The target is the rhodanese domain-containing protein CG4456 from Endopterygota.

Target sequence: MIGAKVLKYDRCAAPKSLTKATRLMEYSNAWPSFVKHYCSVINDIEIVSYEYIKQLKNRPNILLIDVREPQELKETGQIPSSINIPLGQIANELGPNVDRDTFKAKYGREKPEKNSEIIFHCRIGKRSQNAAELARTLGFQNTKNYLGSWLEWAEKEGLPK

Starting minibinder: QEDELSLDEILEFLKKNEENPPVAFFFYIKFLRELEESGDEDEEKKEKVERIFEKVIEKAKSQ

A model of the two together, with the target as the first chain:
């Protein structure tokens, strides 16, 4: 059995690889502060179940974001009540460059507040884990991951995977 | 298709967010971790990410 250290993947440890840019961070004193901030905000991303997702139609204040690329949704469908924001666009769409009126017009949903509950999913839960962590760095305090994602949803709903 | 983030995808996200140091730092850390796990030896990508992150550092210093 690999020890608890491996099971508790060390998301906060600095990578062992060092680059020129990494050395510049060390010289600027910015890197230790940034790493500490990064670690403090990405811990404890809550995982939600398929059953929790099924109940979202009864909880309109919870935002479900599918971070797959649009072509994937065309091929498989999407979870009801979800909106699509590809992972690479999360920072822009949830950040200050997209105001509330623009977000509402584009997605049909209110732009989330910093304390809003936001659930991310993708195909297998890995891109959405990154999305939830990224949103934490943007200041969203209540981000969660539907880890089962589209594969689980499709399996339980009898839909294309 | 629906896979883990590739090094190319992370690099693009880093580039897209170079004006926002906290977000850029997030993707930079992800890049280094994925590089370590993949064993990729593409020096061109390593040099490119270093150049981008130098810009991020300068932006962070100016704030």
């Amino acid at each position: 059995m690999i020890g608890a250290k491996v099971l508790k993947y060390d998301r906060c440890a600095a990578p062992k690889s060092l680059t020129k840019a990494t050395r510049l961070m060390e010289y600027s004193n910015a890197w230790p502060s940034f790493v500490k901030h990064y670690c403090s905000v990405i811990n404890d991303i809550e995982i939600v179940s398929y059953e929790y997702i099924k109940q979202l139609k009864n909880r309109p204040n919870i935002l479900l974001i599918d971070v797959r690329e649009p072509q994937e949704l065309k091929e498989t469908g999407q979870i009801p009540s979800s909106i699509n924001i590809p992972l690479g666009q999360i920072a822009n769409e949830l950040g200050p460059n997209v105001d509330r009126d623009t977000f509402k017009a584009k997605y049909g949903r209110e732009k989330p507040e910093k304390n809003s509950e936001i659930i991310f999913h993708c195909r297998i839960g890995k891109r959405s884990q990154n999305a939830a962590e990224l949103a934490r760095t943007l200041g969203f305090q209540n981000t969660k991951n539907y880890l089962g994602s589209w594969l689980e949803w499709a399996e339980k709903e009898g839909l294309p995977k | 298709q629906e896979d883990e983030l590739s090094l190319d995808e992370i690099l693009e996200f880093l580039k897209k967010n170079e004006e926002n140091p906290p977000v850029a730092f997030f993707f930079y850390i992800k890049f280094l971790r994925e590089l370590e796990e993949s064993g990729d030896e593409d020096e061109e990508k390593k040099e490119k990410v270093e150049r981008i992150f130098e810009k991020v550092i300068e932006k962070a210093k100016s704030q």

All structures and outcomes here were computed, not measured in an experiment.

The first variant combined L5A, E36M and K61E, and its predicted affinity was much lower. In the starting binder, Leu5 lay against target Leu87 and Asn130, Glu36 hydrogen-bonded to the backbone of target Lys16, and Lys61 had no stable partner. The variant could not be placed reliably on the target, so there were no new contacts to explain the drop.

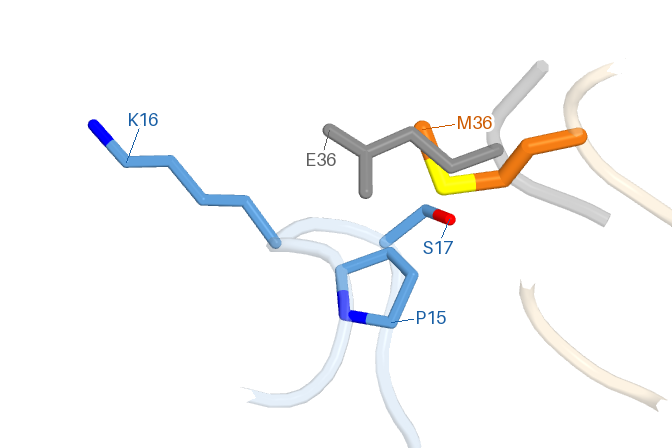
E36M near target Pro15, Lys16 and Ser17, with the old side chain gray, the new one orange and target residues blue. Only one of the repeated predictions is pictured each time, with dashes for its possible hydrogen bonds; the text goes by what most predictions agree on, which may be fewer bonds.

With E2G and I29M, computed binding went up sharply. Binder Glu2 had only grazed the target, whereas Gly2 made a backbone hydrogen bond to target Arg127. In binder helix 2, Met29 kept isoleucine's contact with target Tyr38 and also reached Pro15, while binder Phe25 gained target Trp31 and Tyr38. A more flexible loop and a longer, unbranched side chain may both have helped. This became the working design.

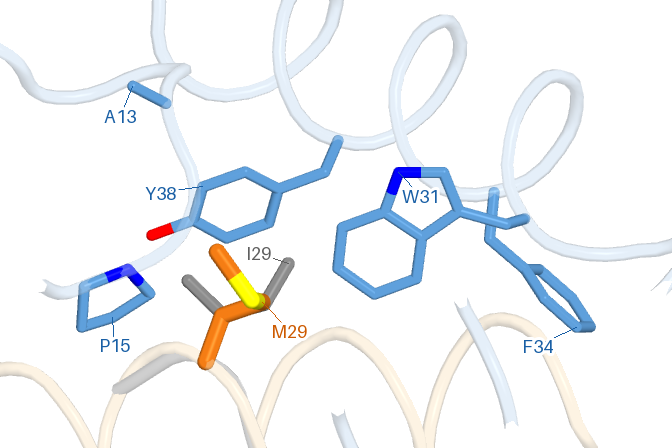
I29M beside target Pro15, Trp31, Phe34 and Tyr38.

L5I, Y28A, E50R and F53L were predicted to impair binding severely. Binder Tyr28 and Glu50 had hydrogen-bonded to the target stretch from Thr19 to Thr22. Alanine made no lasting contact, and arginine bonded to target Ser17 instead. Binder Ile5 and Leu53 also lost most of their predecessors' packing, and the binder shifted.

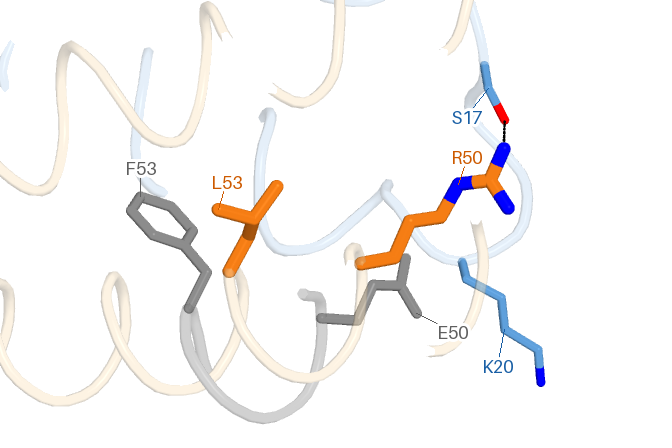
E50R and F53L near target Ser17 and Lys20, with the old binder overlaid on the new pose.

A variant carrying F13K, R33Q and K61Q was predicted to bind far more weakly. In binder helix 1, Phe13 had covered target Leu87 and Gly88, but lysine kept only Gly88. Binder Gln33 loosened the contact with target Arg11, and position 61 stayed peripheral. Uncovering the hydrophobic leucine was a plausible cost, though it was not tested alone.

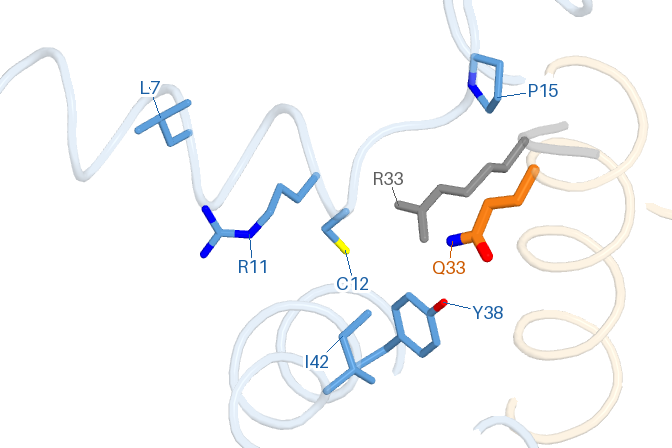
R33Q among target Arg11, Cys12, Pro15 and Tyr38.

F27W, K46L, I57L and K61D were predicted to improve binding. The larger ring of binder Trp27 spanned target Leu87 as well as Leu134. In binder helix 3, Leu57 gave up target Ala21, kept Met25 and added Ser28, Trp31 and Phe34. Binder Asp61 hydrogen-bonded to target Ser28 and the backbone of Asn29 and Ala30, an arrangement that suits a short carboxylate. Binder Leu46 had no regular partner, but all four changes were carried forward.

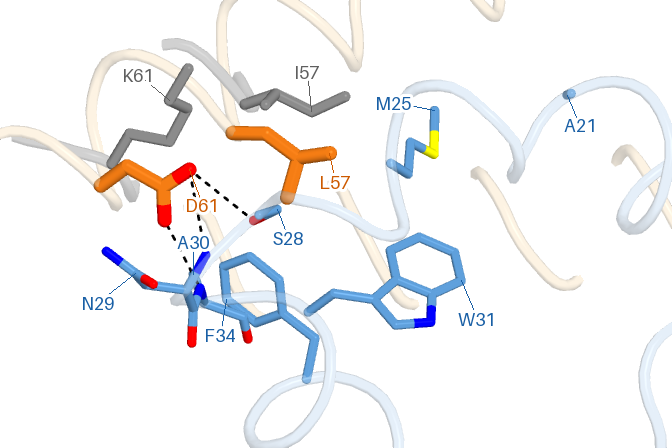
I57L and K61D against target Met25, Ser28, Asn29, Ala30, Trp31 and Phe34.

Predicted affinity was lower with Q1R, F25W and D61S. Binder Phe25 had nestled among target Trp31, Phe34, Val35 and Tyr38, and the bulkier tryptophan retained only Phe34 and Val35. Binder Ser61 lost the aspartate's hydrogen bonds, while position 1 hardly met the target in either form. Either loss could have accounted for the result.

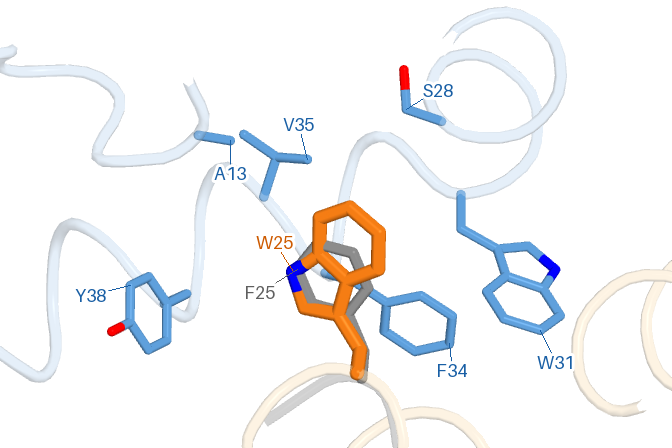
F25W among target Trp31, Phe34, Val35 and Tyr38.

Next came P22K, F53M and A60V, which were predicted to boost binding. Binder Lys22 rested on target Phe34 and His37, which proline had only brushed. Binder Val60 offered target Phe34 more hydrophobic surface than alanine, whereas binder Met53 kept target Met25 but gave up Trp31 and Phe34. The contacts did not single out a cause, and all three changes joined the working design.

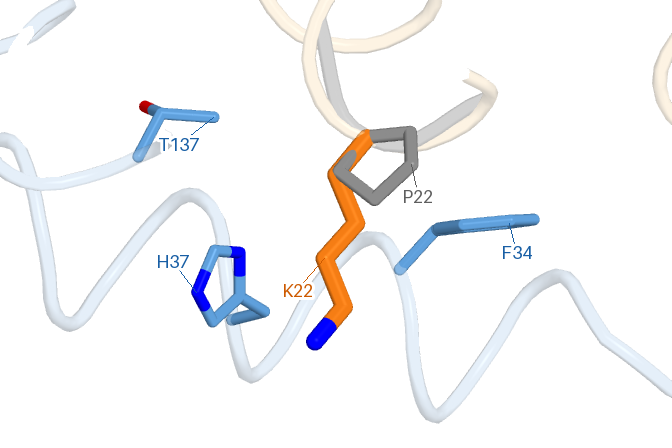
P22K beside target Phe34, His37 and Thr137.

E4D, F13Y, K16Q and K22P left computed binding about the same. Binder Asp4 preserved the salt bridge to target Lys126, and binder Tyr13 still covered target Leu87 and Gly88. Glutamine dropped the hydrogen bond to the backbone of target Gly88, and proline kept target Phe34 without His37, so neither lysine seemed essential. The working design was retained.

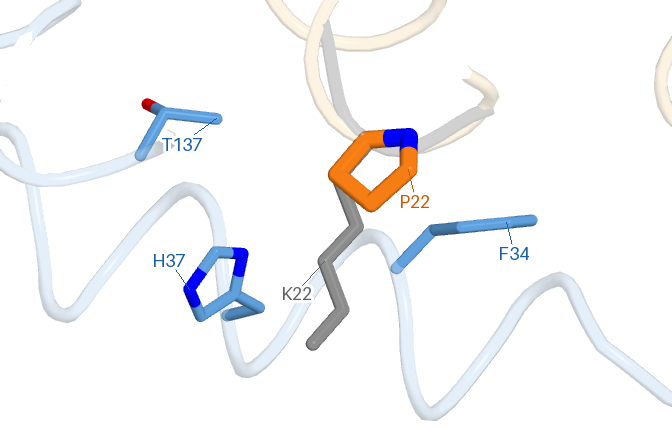
K22P near target Phe34, His37 and Thr137.

Computed binding went down steeply with F26V and L32Y. In binder helix 2, Phe26 had bridged target Tyr38, Glu133 and Leu134, but valine reached only Tyr38 and Thr137. Binder Tyr32 kept target Pro15 and added Leu18, so the missing ring at position 26 was the likelier cause.

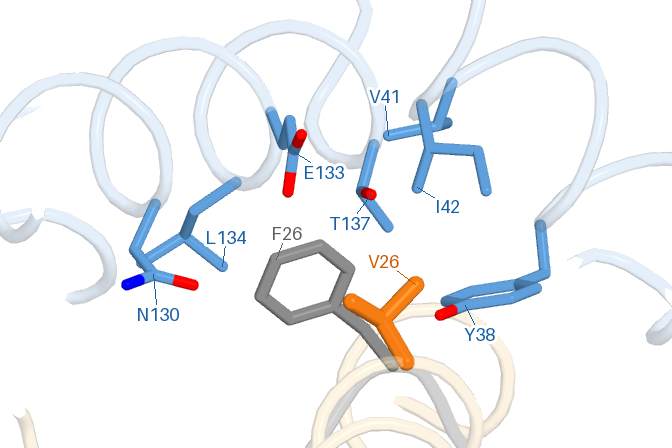
F26V among target Tyr38, Glu133, Leu134 and Thr137.

The variant with V23A, F26W and E50A was predicted to bind more weakly. Binder Ala23 no longer reached target Leu134, and binder Ala50 could not hydrogen-bond to target Thr19 and Thr22. Tryptophan kept the phenylalanine's partners and added target Asn130 and Thr137, but the binder moved and lost its backbone bond to target Arg127. Wider contact at one site apparently did not repay the losses.

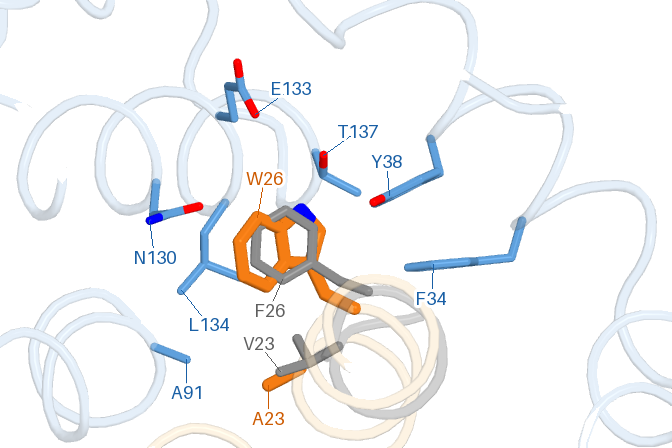
F26W and V23A near target Tyr38, Ala91, Asn130, Leu134 and Thr137.

W27F, M29I and L46K restored three starting residues, and predicted affinity was far lower. Phenylalanine lost target Leu87, isoleucine traded target Ala14 for Pro15, and lysine left target Thr19, which binder Leu46 had come to touch. This supported the value of binder Trp27, Met29 and Leu46 as a group, without ranking them.

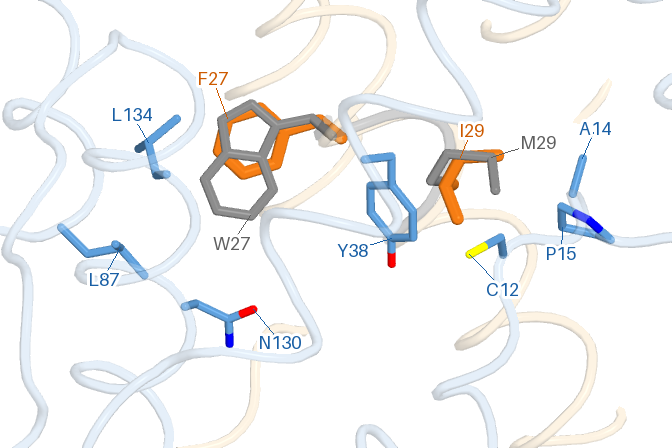
M29I and W27F with target Ala14, Pro15, Tyr38, Leu87 and Leu134.

Together, F13I, P21E, M29S and E50V were predicted to diminish binding. Isoleucine preserved the packing on target Leu87 and Gly88. However, binder Glu21 left target Phe34, the short Ser29 lost target Ala14 and Tyr38, and valine could not replace the glutamate's hydrogen bonds to target Thr19 and Thr22. Both polar and hydrophobic losses probably contributed.

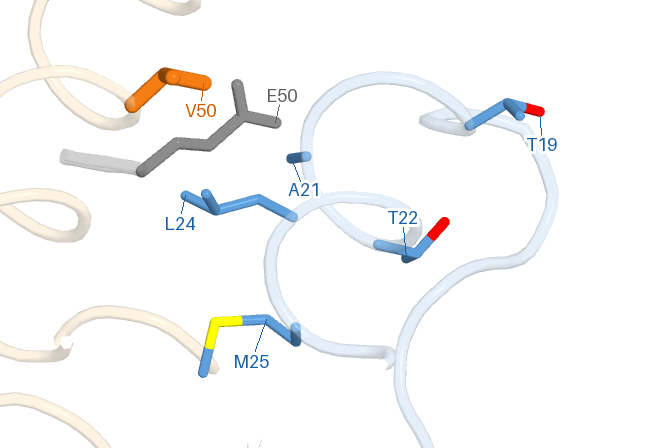
E50V beside target Thr19, Ala21, Thr22 and Met25.

With K16L, K30N, E36Y and M53L, the design was predicted to bind much more weakly. Binder Lys30 had formed a salt bridge with target Glu133 and a hydrogen bond with target Asn130, and the shorter, neutral asparagine made neither. Binder Leu16 lost target Gly88, binder Leu53 moved from target Met25 to Tyr27 and Trp31, and the pose changed. Tyrosine simply kept the contact with target Pro15. The lost charge pair was one reasonable suspect.

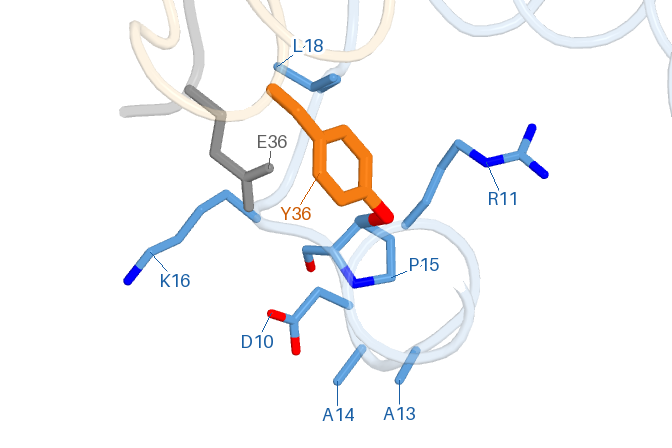
E36Y near target Ala14, Pro15, Lys16 and Leu18.

Predicted affinity was essentially unchanged by K16Q, K22E and E50N, which were not kept. Binder Glu22 lay on target Phe34 and His37 as lysine had, adding a hydrogen bond to the histidine. Glutamine again lost the bond to target Gly88, and binder Asn50 exchanged the glutamate's network for contact with target Lys20. Either that network was dispensable or gains elsewhere offset it.

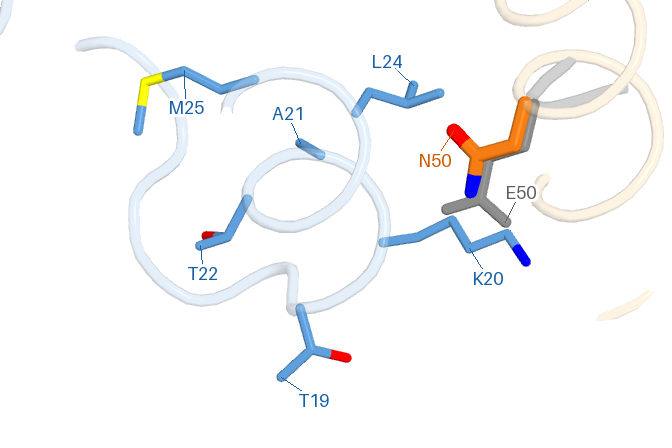
E50N beside target Thr19, Lys20, Ala21 and Thr22.

D3L, V23I and D61N were predicted to impair binding. In the binder's N-terminal loop, Asp3 had formed salt bridges with target Arg123 and Arg127, whereas leucine only leaned on Ile124. Binder Asn61 kept target Ser28 but bonded to the backbone of Tyr27 in place of Asn29 and Ala30. Removing these carboxylates may have outweighed the isoleucine's added reach to target Thr137 and Leu138.

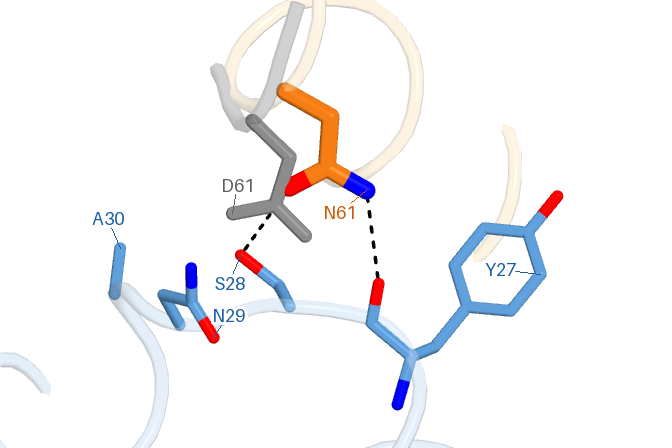
D61N against target Tyr27, Ser28, Asn29 and Ala30.

Computed binding held roughly steady with E4D, F13W, R33E and K55R. Aspartate again paired with target Lys126, and tryptophan covered target Leu87 and Gly88. The charge reversal at binder position 33 swapped a hydrogen bond to the backbone of target Ala13 for one to Tyr38, perhaps an even trade. Binder position 55 stayed off the interface, and the working design remained as it was.

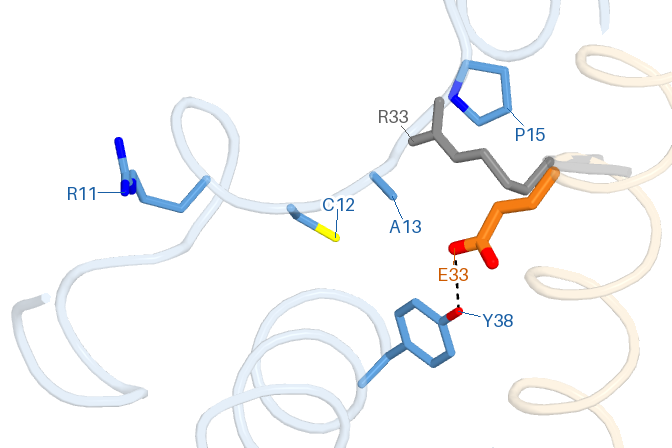
R33E near target Arg11, Ala13 and Tyr38.

For D3S, P21I and M29Y, predicted affinity was lower. Serine lost the salt bridges to target Arg123 and Arg127, and isoleucine lost the proline's contact with target Phe34. Binder Tyr29 settled against target Trp31, Val35 and Tyr38 while binder Phe25 lost the latter two, suggesting that the rings competed for the same surface.

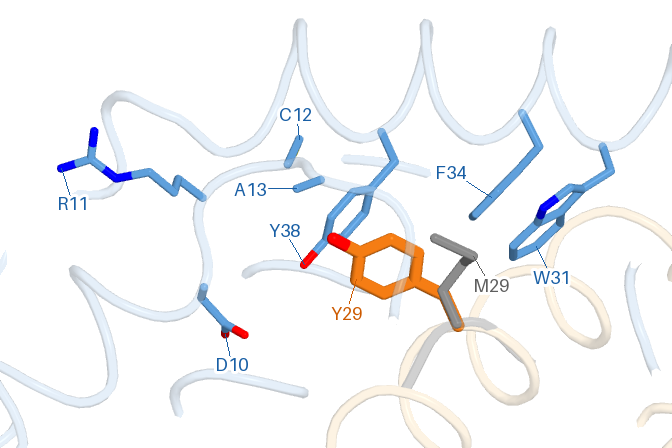
M29Y among target Trp31, Phe34 and Tyr38.

K16R, F26L, M29L and M53R were predicted to diminish binding greatly. Binder Arg16 preserved the bond to target Gly88, but neither new leucine retained the packing on target Tyr38, and binder Arg53 left target Met25 for Tyr27 and Trp31. Hydrophobicity alone seemed insufficient around target Tyr38, where shape and reach probably mattered too.

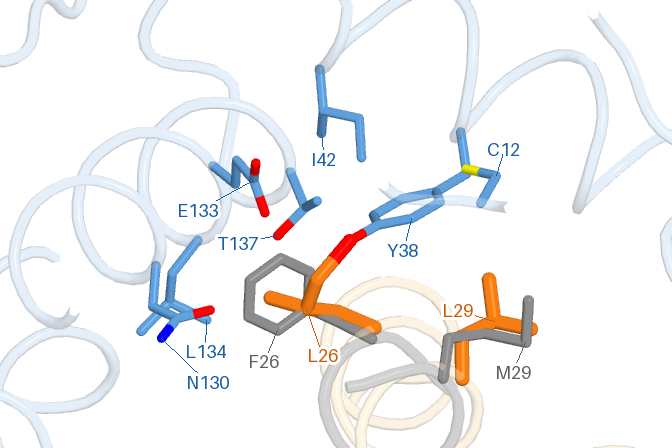
F26L and M29L with target Cys12, Tyr38, Glu133 and Leu134.

When G2Q, F26H, Y28I and R33F were combined, computed binding went down. Binder Gln2 kept the backbone bond to target Arg127, so that bond did not require glycine. Binder His26 retained the phenylalanine's partners and hydrogen-bonded to target Tyr38 and Asn130. However, isoleucine largely lost the tyrosine's packing on target Met25 and Trp31, and binder Phe33 traded the bond to target Ala13 for contact with Cys12. The binder also shifted, leaving the cause uncertain.

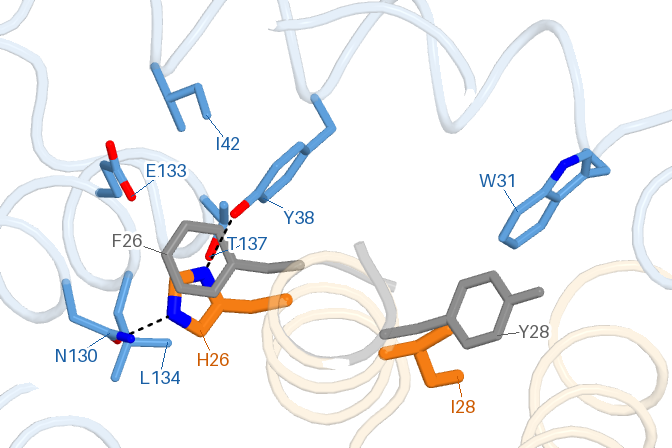
F26H and Y28I near target Trp31, Tyr38, Asn130, Glu133 and Leu134.

The best design overall was the seventh variant, which carried E2G, P22K, F27W, I29M, K46L, F53M, I57L, A60V and K61D. It was predicted to bind far more tightly than the starting binder, with a confidently modelled interface.

Final sequence: QGDELSLDEILEFLKKNEENPKVAFFWYMKFLRELEESGDEDEEKLEKVERIMEKVLEKVDSQ

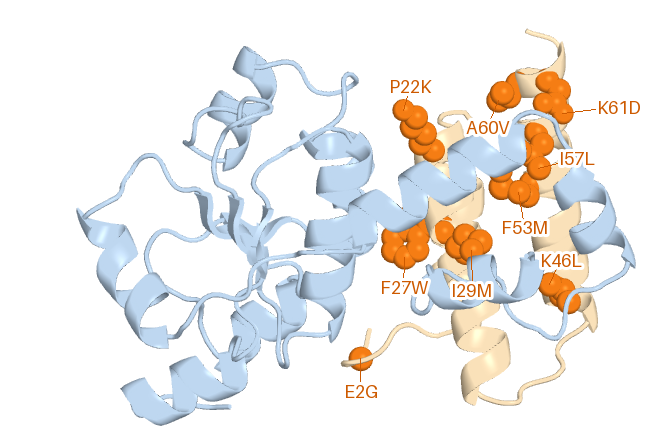
The final complex, with the target pale blue, the binder pale orange and side chains that differ from the start as orange spheres.

Because changes always came in groups, the preferences at single positions were inferred. The predictions favored a hydrophobic face on binder helix 2, with Phe25 against target Trp31, Phe34, Val35 and Tyr38, and binder Phe26 bridging target Tyr38 and Leu134. Alongside them, binder Trp27 spanned target Leu87 and Leu134, the flexible Met29 reached target Tyr38, and binder Tyr28 covered target Met25 and Trp31. Binder Pro21, Met53 and Leu57 extended this packing, and position 13 accepted Phe, Tyr or Trp.

Around that core, the predictions favored matched polar groups on the binder: Asp3 for target Arg123 and Arg127, an acid at position 4 for target Lys126, Lys30 for target Glu133, and Asp61 for the target stretch from Ser28 to Ala30. Binder positions 16, 22 and 33 tolerated some substitution, as did position 50 with asparagine. They disfavored variants that removed those matched charges, put lysine at position 13, replaced the rings at positions 25 to 28, or exchanged Met29 for a shorter, branched or aromatic side chain.